The target was chorismate mutase from Actinomycetota.

Target sequence: MPLVVRALRGATTIEEDVPEHIGERVAALVEAMFERNGLGPDDVVSMLFSATPDIHSTFPATVARLALGLEDVPLMNCQELDIAGALPRCIRVMAHVHTERARRDLRHVFLEGASVLRPDLAQR

Starting antibody Fv, with VH and VL each numbered sequentially: VH: QVQLVQSGAEVKKPGSSVKVSCKASGYTFADDVYSWVRQAPGQGLEYLGYILPSINFINYNEKFKGRVTITADKSTSTAYMELSSLRSEDTAVYYCARSNIYSPNSGPMDVWGQGTMVTVSS VL: DVVMTQSPLSLPVTLGQPASISCRSSQSISLSSSYSLLNWFQQRPGQSPRRLIYKGSNRDSGVPDRFSGSGSGTDFTLKISRVEAEDVGVYYCMQNRRFSWTFGQGTKLEIK

Co-folded model of the target and the binder:
Amino acid sequence: MPLVVRALRGATTIEEDVPEHIGERVAALVEAMFERNGLGPDDVVSMLFSATPDIHSTFPATVARLALGLEDVPLMNCQELDIAGALPRCIRVMAHVHTERARRDLRHVFLEGASVLRPDLAQR
Amino acid sequence: QVQLVQSGAEVKKPGSSVKVSCKASGYTFADDVYSWVRQAPGQGLEYLGYILPSINFINYNEKFKGRVTITADKSTSTAYMELSSLRSEDTAVYYCARSNIYSPNSGPMDVWGQGTMVTVSS
Amino acid sequence: DVVMTQSPLSLPVTLGQPASISCRSSQSISLSSSYSLLNWFQQRPGQSPRRLIYKGSNRDSGVPDRFSGSGSGTDFTLKISRVEAEDVGVYYCMQNRRFSWTFGQGTKLEIK
């Protein structure tokens, strides 16, 4: 199968707006995205991290870089839209990756409270 | 040229505190991680914690949480480590080291300070 | 904490001969087969540590090519193809995969 660029999605929630906790949660999310899809950092074209407006204590992409040694991976932080009724304290990741997997075979990762966002895409 | 220069040797009594400084020169301070590592006489290396000054992100080795405080002053390009409630087993050389986390093909602690001897005598 | 175990702890070597130092972690410190958060440091007598190898196998600038790192997962090796007198010192592996970051016990290399 040829390598192609595809988008891989992830999301998690946090219980406290504390930098160490955020670091643990985003590291767990990115690890799961790699493990469940047979990926490593060298396969990543880019990763975009969004955080809901109720998260103020740190930068999710930066603490993920530190936690996983991702110095070689282009990372960016974004502000998530502030929509009434939307899932709070949520960090989302969009990763563009080189993969041989078909779009339908990508395992998108929704952890903690974020599993409610896409139950049809979440894995056990 | 990147250099880390640490404060001078200290002799302390048990129960007191010590604060070691680590001044960076020759590059931008705030975007690097500054780690603290110690080495008791004749022993191996032990990691204490780190700070990323640009976002004030700090992580401590749990063994020392509650006794160690790591800070940075961006205006002077200086990182600090303070260890309180000193005991004789805290006698060690304390090193600072920096990591560049934004350059490709970099990793942890590529530049080290000269070390600061802290002696705790009872 | 991830425990890093080095062997041997003492390594007497004849000048010009190869040397090999093993480092084993209590759990995987690789993000993939080609991406390991394992680093090697050299500490010459009376000096600060100096990084030799990062991310498993990448040699730092100014490190002689007789030094090489290999391995993945839980088993890693530092090799010196031909030991020179200046190589005397203590060698440490160190993982930065899981905080708190941890060092091995050190391997003292001596010329016999």

All structures and binding effects were predicted from computer-generated interfaces, and none was measured.

The first mutant modeled was VH Ile55Val + VH Ser103Arg, and it appeared to leave binding essentially unaffected. In CDR-H2, the isoleucine had rested against target Phe59 and Thr62, whereas the shorter valine kept only Phe59. The arginine in CDR-H3, like the serine before it, only grazed target Glu71 and Asp72 and formed no salt bridge. VL Phe99 picked up a contact with target Ala67. The starting design remained the template.

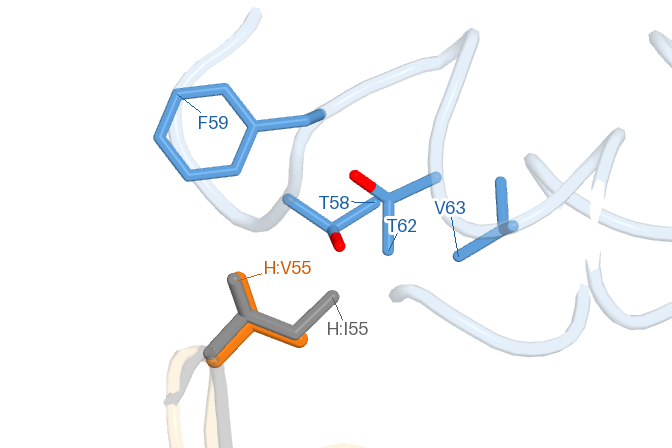
VH Ile55Val, with the old side chain in gray, the new one in orange, and target Thr58, Phe59, Thr62 and Val63 in blue. Each close-up shows one of several predicted models, with close polar atoms joined by dashes; the text goes by what most predictions agree on, which may be fewer bonds.

With VH Ile55Val + VH Tyr102Pro, the binder was predicted to bind far less avidly. No reliable complex emerged, so the new contacts could not be read. Since the valine had been tolerated in the previous mutant, suspicion fell on the proline, which removed a CDR-H3 ring lying against target Arg65 and may also have distorted the loop.

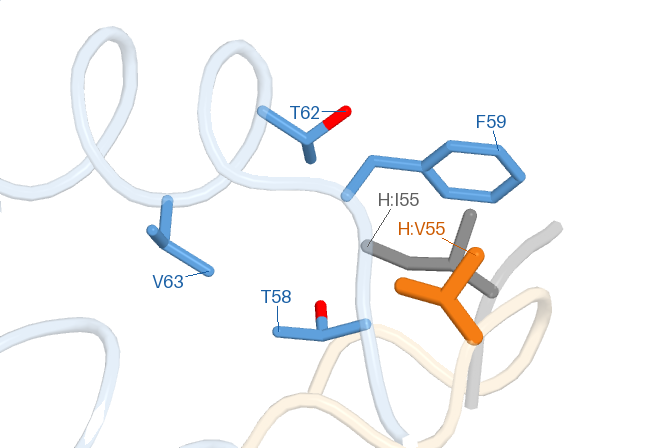
VH Ile55Val beside target Thr58, Phe59, Thr62 and Val63.

VH Asn100Phe + VH Asn105Gly made no appreciable difference to predicted complex formation. Both positions lay in CDR-H3. The phenylalanine stayed at the fringe of target Glu71, as the asparagine had. The glycine kept the hydrogen bond to target Asp72, which came from the binder's backbone and needed no side chain. VL Phe99 again reached target Ala67, and the template was unchanged.

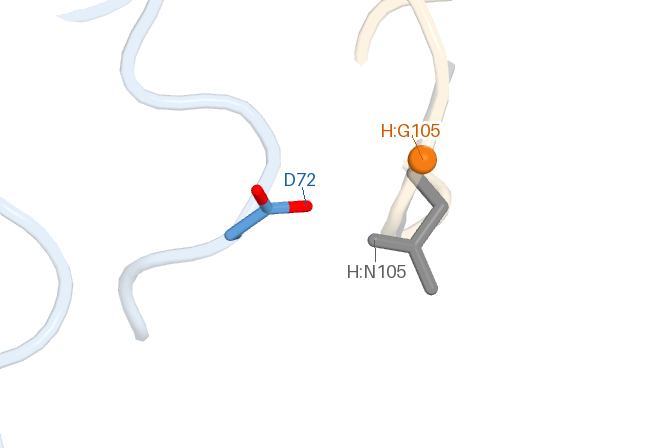
VH Asn105Gly beside target Asp72.

The predicted consequence of VH Asn100Asp + VL Tyr35Ser was greatly weakened binding. In CDR-L1, the tyrosine had leaned on target Pro41 and hydrogen-bonded to the backbone of target Gly69. The mutant could not be placed on the target with confidence. Serine was probably too short to do both jobs, and the aspartate may have been repelled by target Glu71, but the two effects could not be separated.

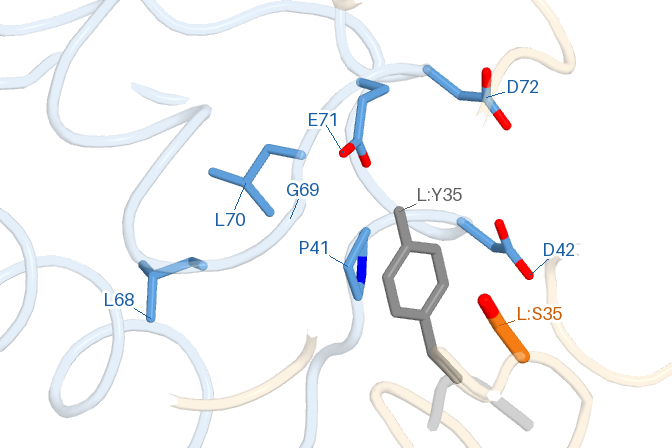
VL Tyr35Ser with target Pro41, Asp42 and Leu68 through Asp72.

Modeled next was VH Tyr50Pro + VL Tyr35Asp, which appeared to impair binding severely. Here too the binding geometry was unresolved. The VL tyrosine that had spanned target Pro41 and Gly69 gave way to a short acid near an acidic surface. VH Tyr50 in CDR-H2 had only brushed target Leu66, but a proline there could have disturbed the antibody's own backbone.

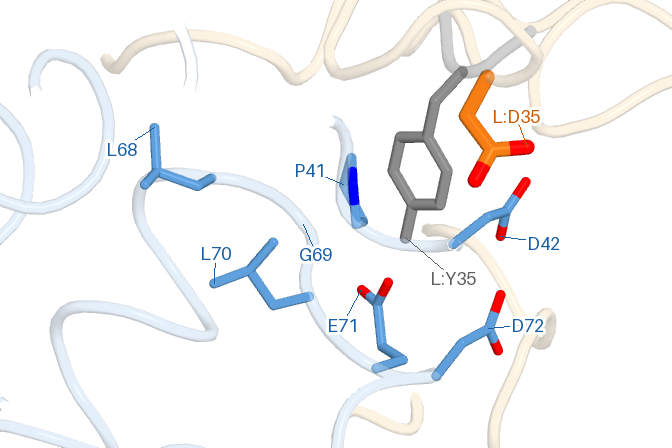
VL Tyr35Asp, overlaid on the template's pose, with target Pro41, Asp42 and Leu68 through Asp72.

With VH Ser99Tyr + VL Asp60Ala, the binder was expected to bind more avidly. The CDR-H3 serine had made no lasting contact, whereas the tyrosine lay against target Leu66 and Glu71 and hydrogen-bonded to the latter. VH Val33, VH Tyr50 and VL Trp101 also closed around target Leu66. A ring tipped with a hydroxyl plausibly suited this pairing of a leucine and a carboxylate. VL position 60 in CDR-L2 stayed off the target, although losing its negative charge may have helped indirectly. This mutant became the template.

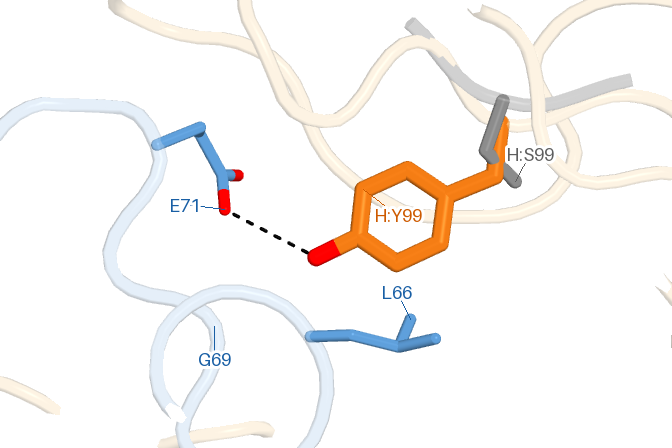
VH Ser99Tyr with target Leu66, Gly69 and Glu71.

For VH Ile55Glu + VH Ser103Thr, the computed effect on complex formation was a loss. The glutamate kept the contacts with target Phe59 and Thr62 and added a hydrogen bond to Thr62, while the threonine remained peripheral. VL gained contacts with target Phe34, Ala67 and Leu68, but VL Trp101 left target Leu66. The cost of partly burying a charge beside a phenyl ring may have outweighed the new bond.

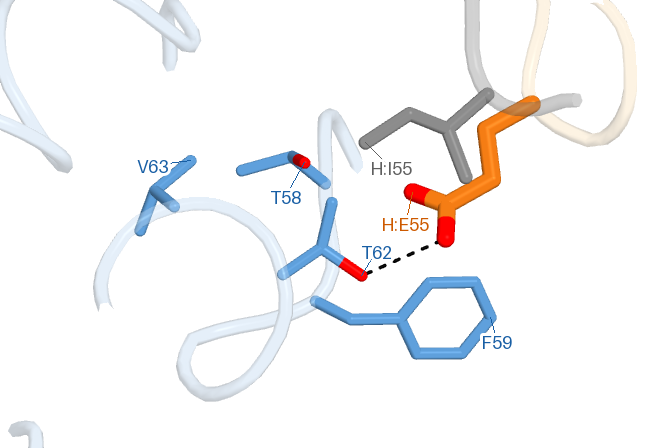
VH Ile55Glu beside target Thr58, Phe59, Thr62 and Val63.

The modeled consequence of VH Tyr99Leu + VH Ile101Tyr was much weaker binding. The leucine lost the tyrosine's hold on target Leu66 and its hydrogen bond to target Glu71. The new tyrosine at VH 101 still met target Arg65 and Leu66 and hydrogen-bonded to Arg65. However, VH Tyr102, VL Leu37 and VL Trp101 came away from target Arg65, Leu68 and Leu66, respectively. Both the missing ring at VH 99 and crowding at VH 101 could have contributed.

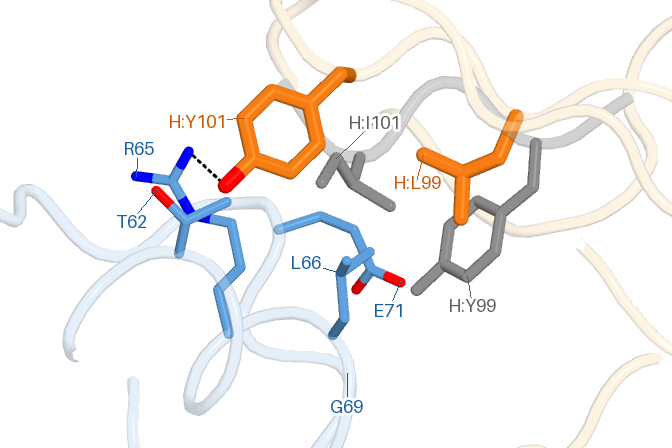
VH Tyr99Leu + VH Ile101Tyr with target Thr62, Arg65, Leu66, Gly69 and Glu71.

When VH Ile101Leu + VL Gly56Ala was modeled, binding appeared about the same. The leucine covered target Arg65 and Leu66 as its isomer had, and VL position 56 in CDR-L2 made no stable contact in either form. VH Tyr102 gained a hydrogen bond to target Arg65. At target Asp72, a contact from VH Pro104 replaced the backbone hydrogen bond from VH Asn105. The mutant was not carried forward.

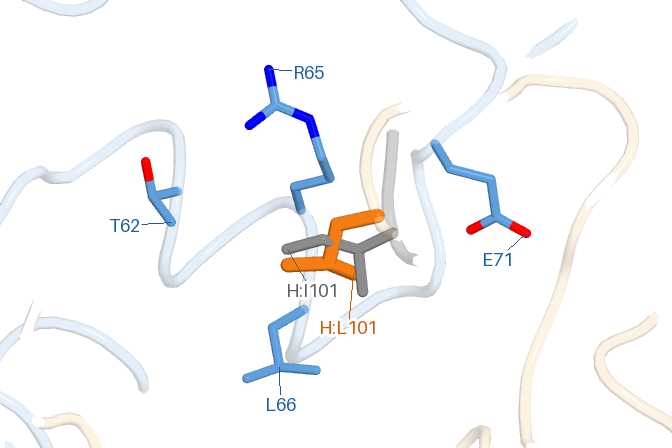
VH Ile101Leu with target Thr62, Arg65, Leu66 and Glu71.

With VH Ile101Leu + VL Tyr35Ile, the binder was predicted to hold the target far less tightly. The VH leucine again kept its contacts. The VL isoleucine touched target Pro41 and Asp42 but had no hydroxyl to offer the backbone of target Gly69. VH Tyr102 left target Arg65 and VH Asn105 lost its bond to target Asp72. New hydrogen bonds from VH Ser103 to target Asp72 and from VL Ser34 to target Asp42 apparently did not compensate. As the leucine had just been tolerated, the VL mutation was the likelier cause.

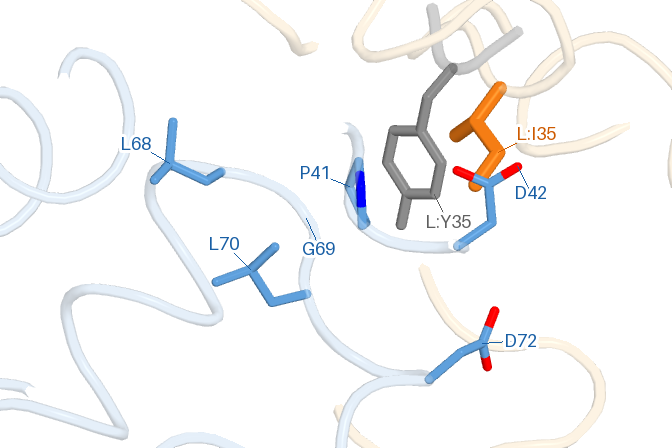
VL Tyr35Ile near target Pro41, Asp42, Leu68 and Gly69.

VH Tyr99Thr + VH Asn105Tyr brought a large loss in predicted complex formation. Neither new residue engaged the target steadily. The threonine gave up the contacts with target Leu66 and Glu71, probably for lack of reach, and the tyrosine at VH 105 lost the backbone bond to target Asp72 that glycine had earlier preserved. VL Leu37 also slipped off target Gly69.

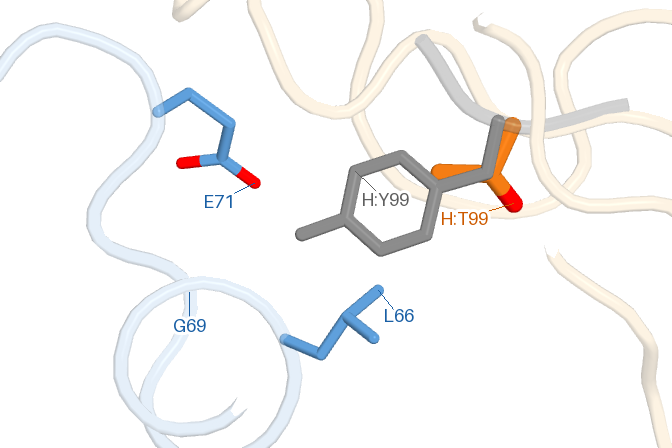
VH Tyr99Thr with target Leu66, Gly69 and Glu71.

The expected consequence of VH Ser106Pro + VL Tyr35Asn was sharply weakened binding. The modeling gave no trustworthy arrangement to inspect. The CDR-H3 serine had only skirted target Glu71 and Asp72, but proline may have constrained the loop unfavorably, while asparagine probably could not span target Pro41 and Gly69 as the tyrosine had.

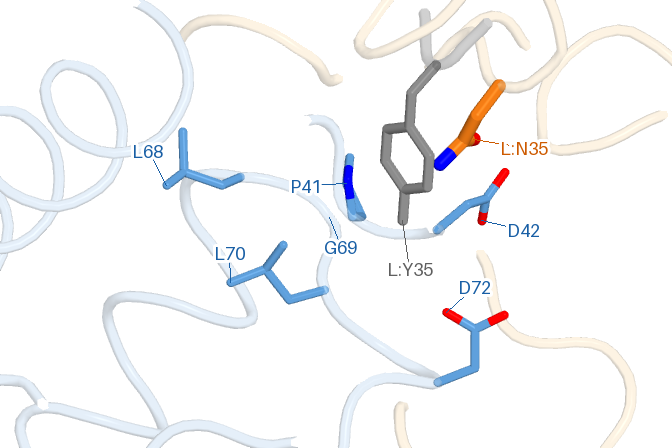
VL Tyr35Asn near target Pro41, Asp42, Leu68 and Gly69.

The next case modeled was VH Pro104Gly + VL Tyr35Asn, and it appeared to impair binding. The glycine, like the proline, sat at the margin of target Glu71 and Asp72. The asparagine still touched target Pro41 but made no bond to target Gly69, which also lost its contact with VL Leu37. VL Lys55 bonded to that backbone instead, seemingly an incomplete substitute. The smaller loss than in the previous mutant suggested that the accompanying VH mutation also mattered.

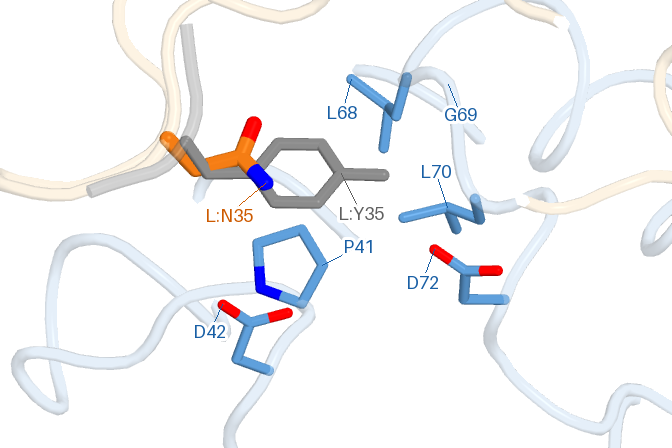
VL Tyr35Asn with target Pro41, Asp42, Leu68, Gly69, Leu70 and Asp72.

With VH Leu52Tyr + VL Tyr35Val, the binder was computed to bind much less avidly. In CDR-H2, the tyrosine settled against target Thr62, which the leucine had hardly reached, and VH Tyr102 gained a hydrogen bond to target Arg65. The valine kept target Pro41 but lost the bond to target Gly69. As with isoleucine, hydrophobic contact alone seemed insufficient at VL 35, although a cost from the larger VH residue could not be excluded.

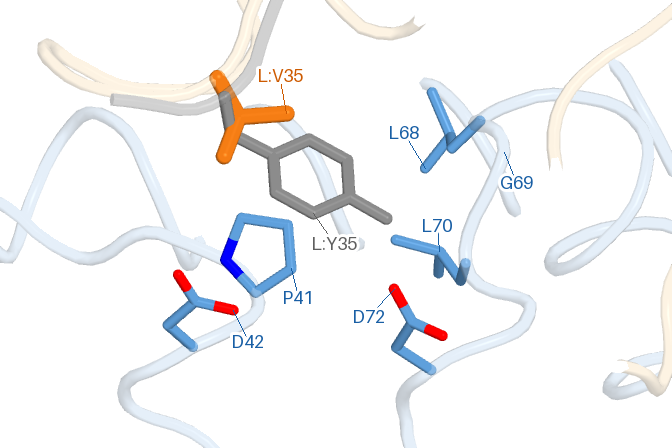
VL Tyr35Val near target Pro41, Asp42, Leu68 and Gly69.

For VH Ile101Leu + VL Arg98Gly, the predicted effect on complex formation was a gain. The leucine stayed on target Arg65 and Leu66. In CDR-L3, the arginine's salt bridge to target Glu31 gave way to a hydrogen bond between the backbones of the glycine and target Ala67. Neighboring VL Phe99 reached target Gly23 and Val63, and VH Tyr102 bonded to target Arg65. In exchange, VH Val33 and VL Trp101 left target Leu66, and VL Leu37 left target Gly69. The small, flexible glycine may have let the loop sit closer. It seemed the likelier source of the gain, given the earlier neutral mutant containing the leucine, but it was not tested alone. Both mutations entered the template.

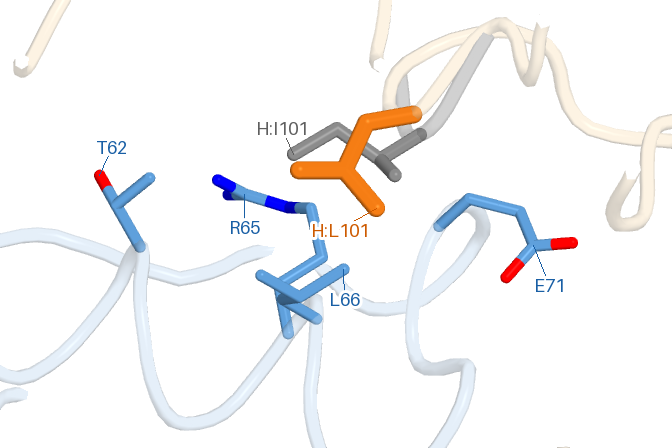
VH Ile101Leu beside target Thr62, Arg65, Leu66 and Glu71.

The computed consequence of VH Tyr99Leu + VL Tyr35Asp was weakened binding. The leucine only skimmed target Leu66 and Glu71 and could not hydrogen-bond to the carboxylate. The aspartate kept target Pro41 but lost target Gly69. Each mutation removed a ring together with its hydrogen bond, so either or both could have been responsible.

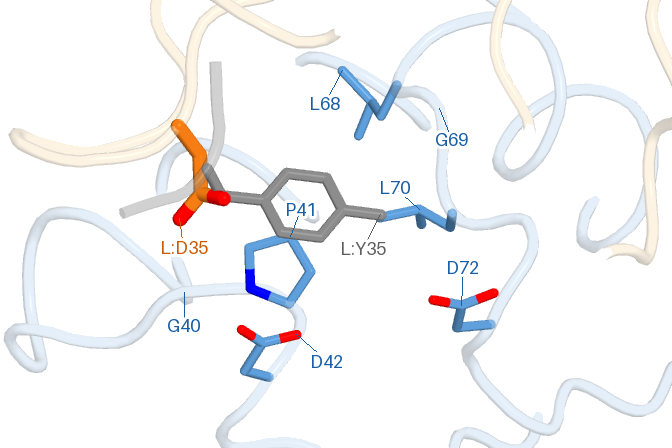
VL Tyr35Asp near target Gly40, Pro41, Asp42, Leu68 and Gly69.

When VH Asn56Asp + VH Ser103Asp was modeled, binding appeared largely unaffected. VH position 56 in CDR-H2 had no persistent contact before or after, and VH position 103 remained at the edge of target Glu71. VH Pro104 gained a contact with target Asp72. Both new charges were probably exposed enough to solvent to matter little, and the template was retained.

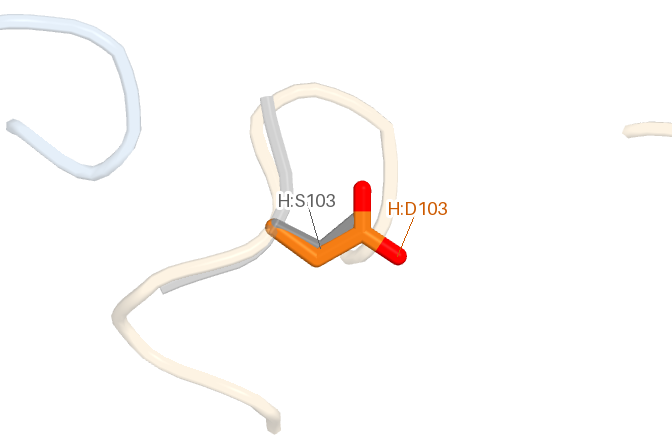
Close-up of VH Ser103Asp, with no target residue near enough to be drawn.

The best design overall carried VH Ser99Tyr + VH Ile101Leu + VL Asp60Ala + VL Arg98Gly. It was predicted to bind far better than the starting design, and its interface was modeled with confidence.

Final sequence: VH: QVQLVQSGAEVKKPGSSVKVSCKASGYTFADDVYSWVRQAPGQGLEYLGYILPSINFINYNEKFKGRVTITADKSTSTAYMELSSLRSEDTAVYYCARYNLYSPNSGPMDVWGQGTMVTVSS VL: DVVMTQSPLSLPVTLGQPASISCRSSQSISLSSSYSLLNWFQQRPGQSPRRLIYKGSNRASGVPDRFSGSGSGTDFTLKISRVEAEDVGVYYCMQNRGFSWTFGQGTKLEIK

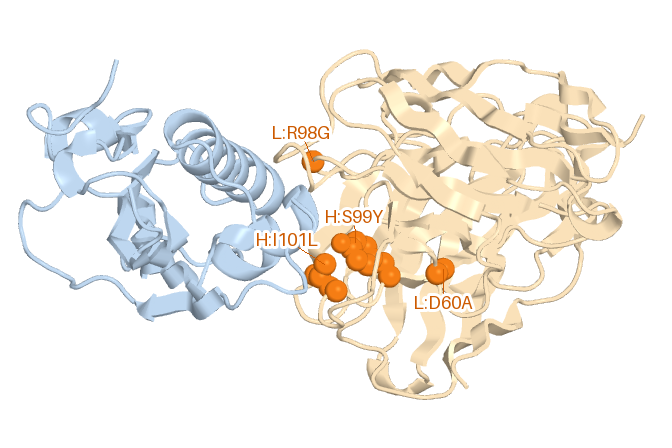
The whole final complex, with the target in pale blue, the binder in pale orange and the side chains that differ from the start as orange spheres.

The predictions favored a binder that surrounded target Leu66 and its helix with aromatic and aliphatic side chains, supplied by VH Tyr50, VH Phe57, VH Tyr99, VH Leu101 and VL Phe99. Tyrosine was preferred at VH 99 and VL 35, where it combined packing with a hydrogen bond, to target Glu71 and to the backbone of target Gly69, respectively. Every mutant that replaced either tyrosine fared worse, although each carried a second mutation. The models also favored leucine or isoleucine at VH 101, tyrosine at VH 102 against target Arg65, and isoleucine or valine at VH 55 against target Phe59. Glycine at VL 98 suited a close backbone approach to target Ala67, while VL Lys55 and VL Arg97 provided positive partners for target Glu71 and Glu31.

The changes to avoid, as far as paired mutations could show, were smaller residues in place of the key tyrosines, an acid at VH 55, a bulky ring at VH 101, and proline at VH 50, 102 or 106. Charge at peripheral VH 103 made little predicted difference, and added contacts elsewhere did not make up for losing a tyrosine that both packed and hydrogen-bonded.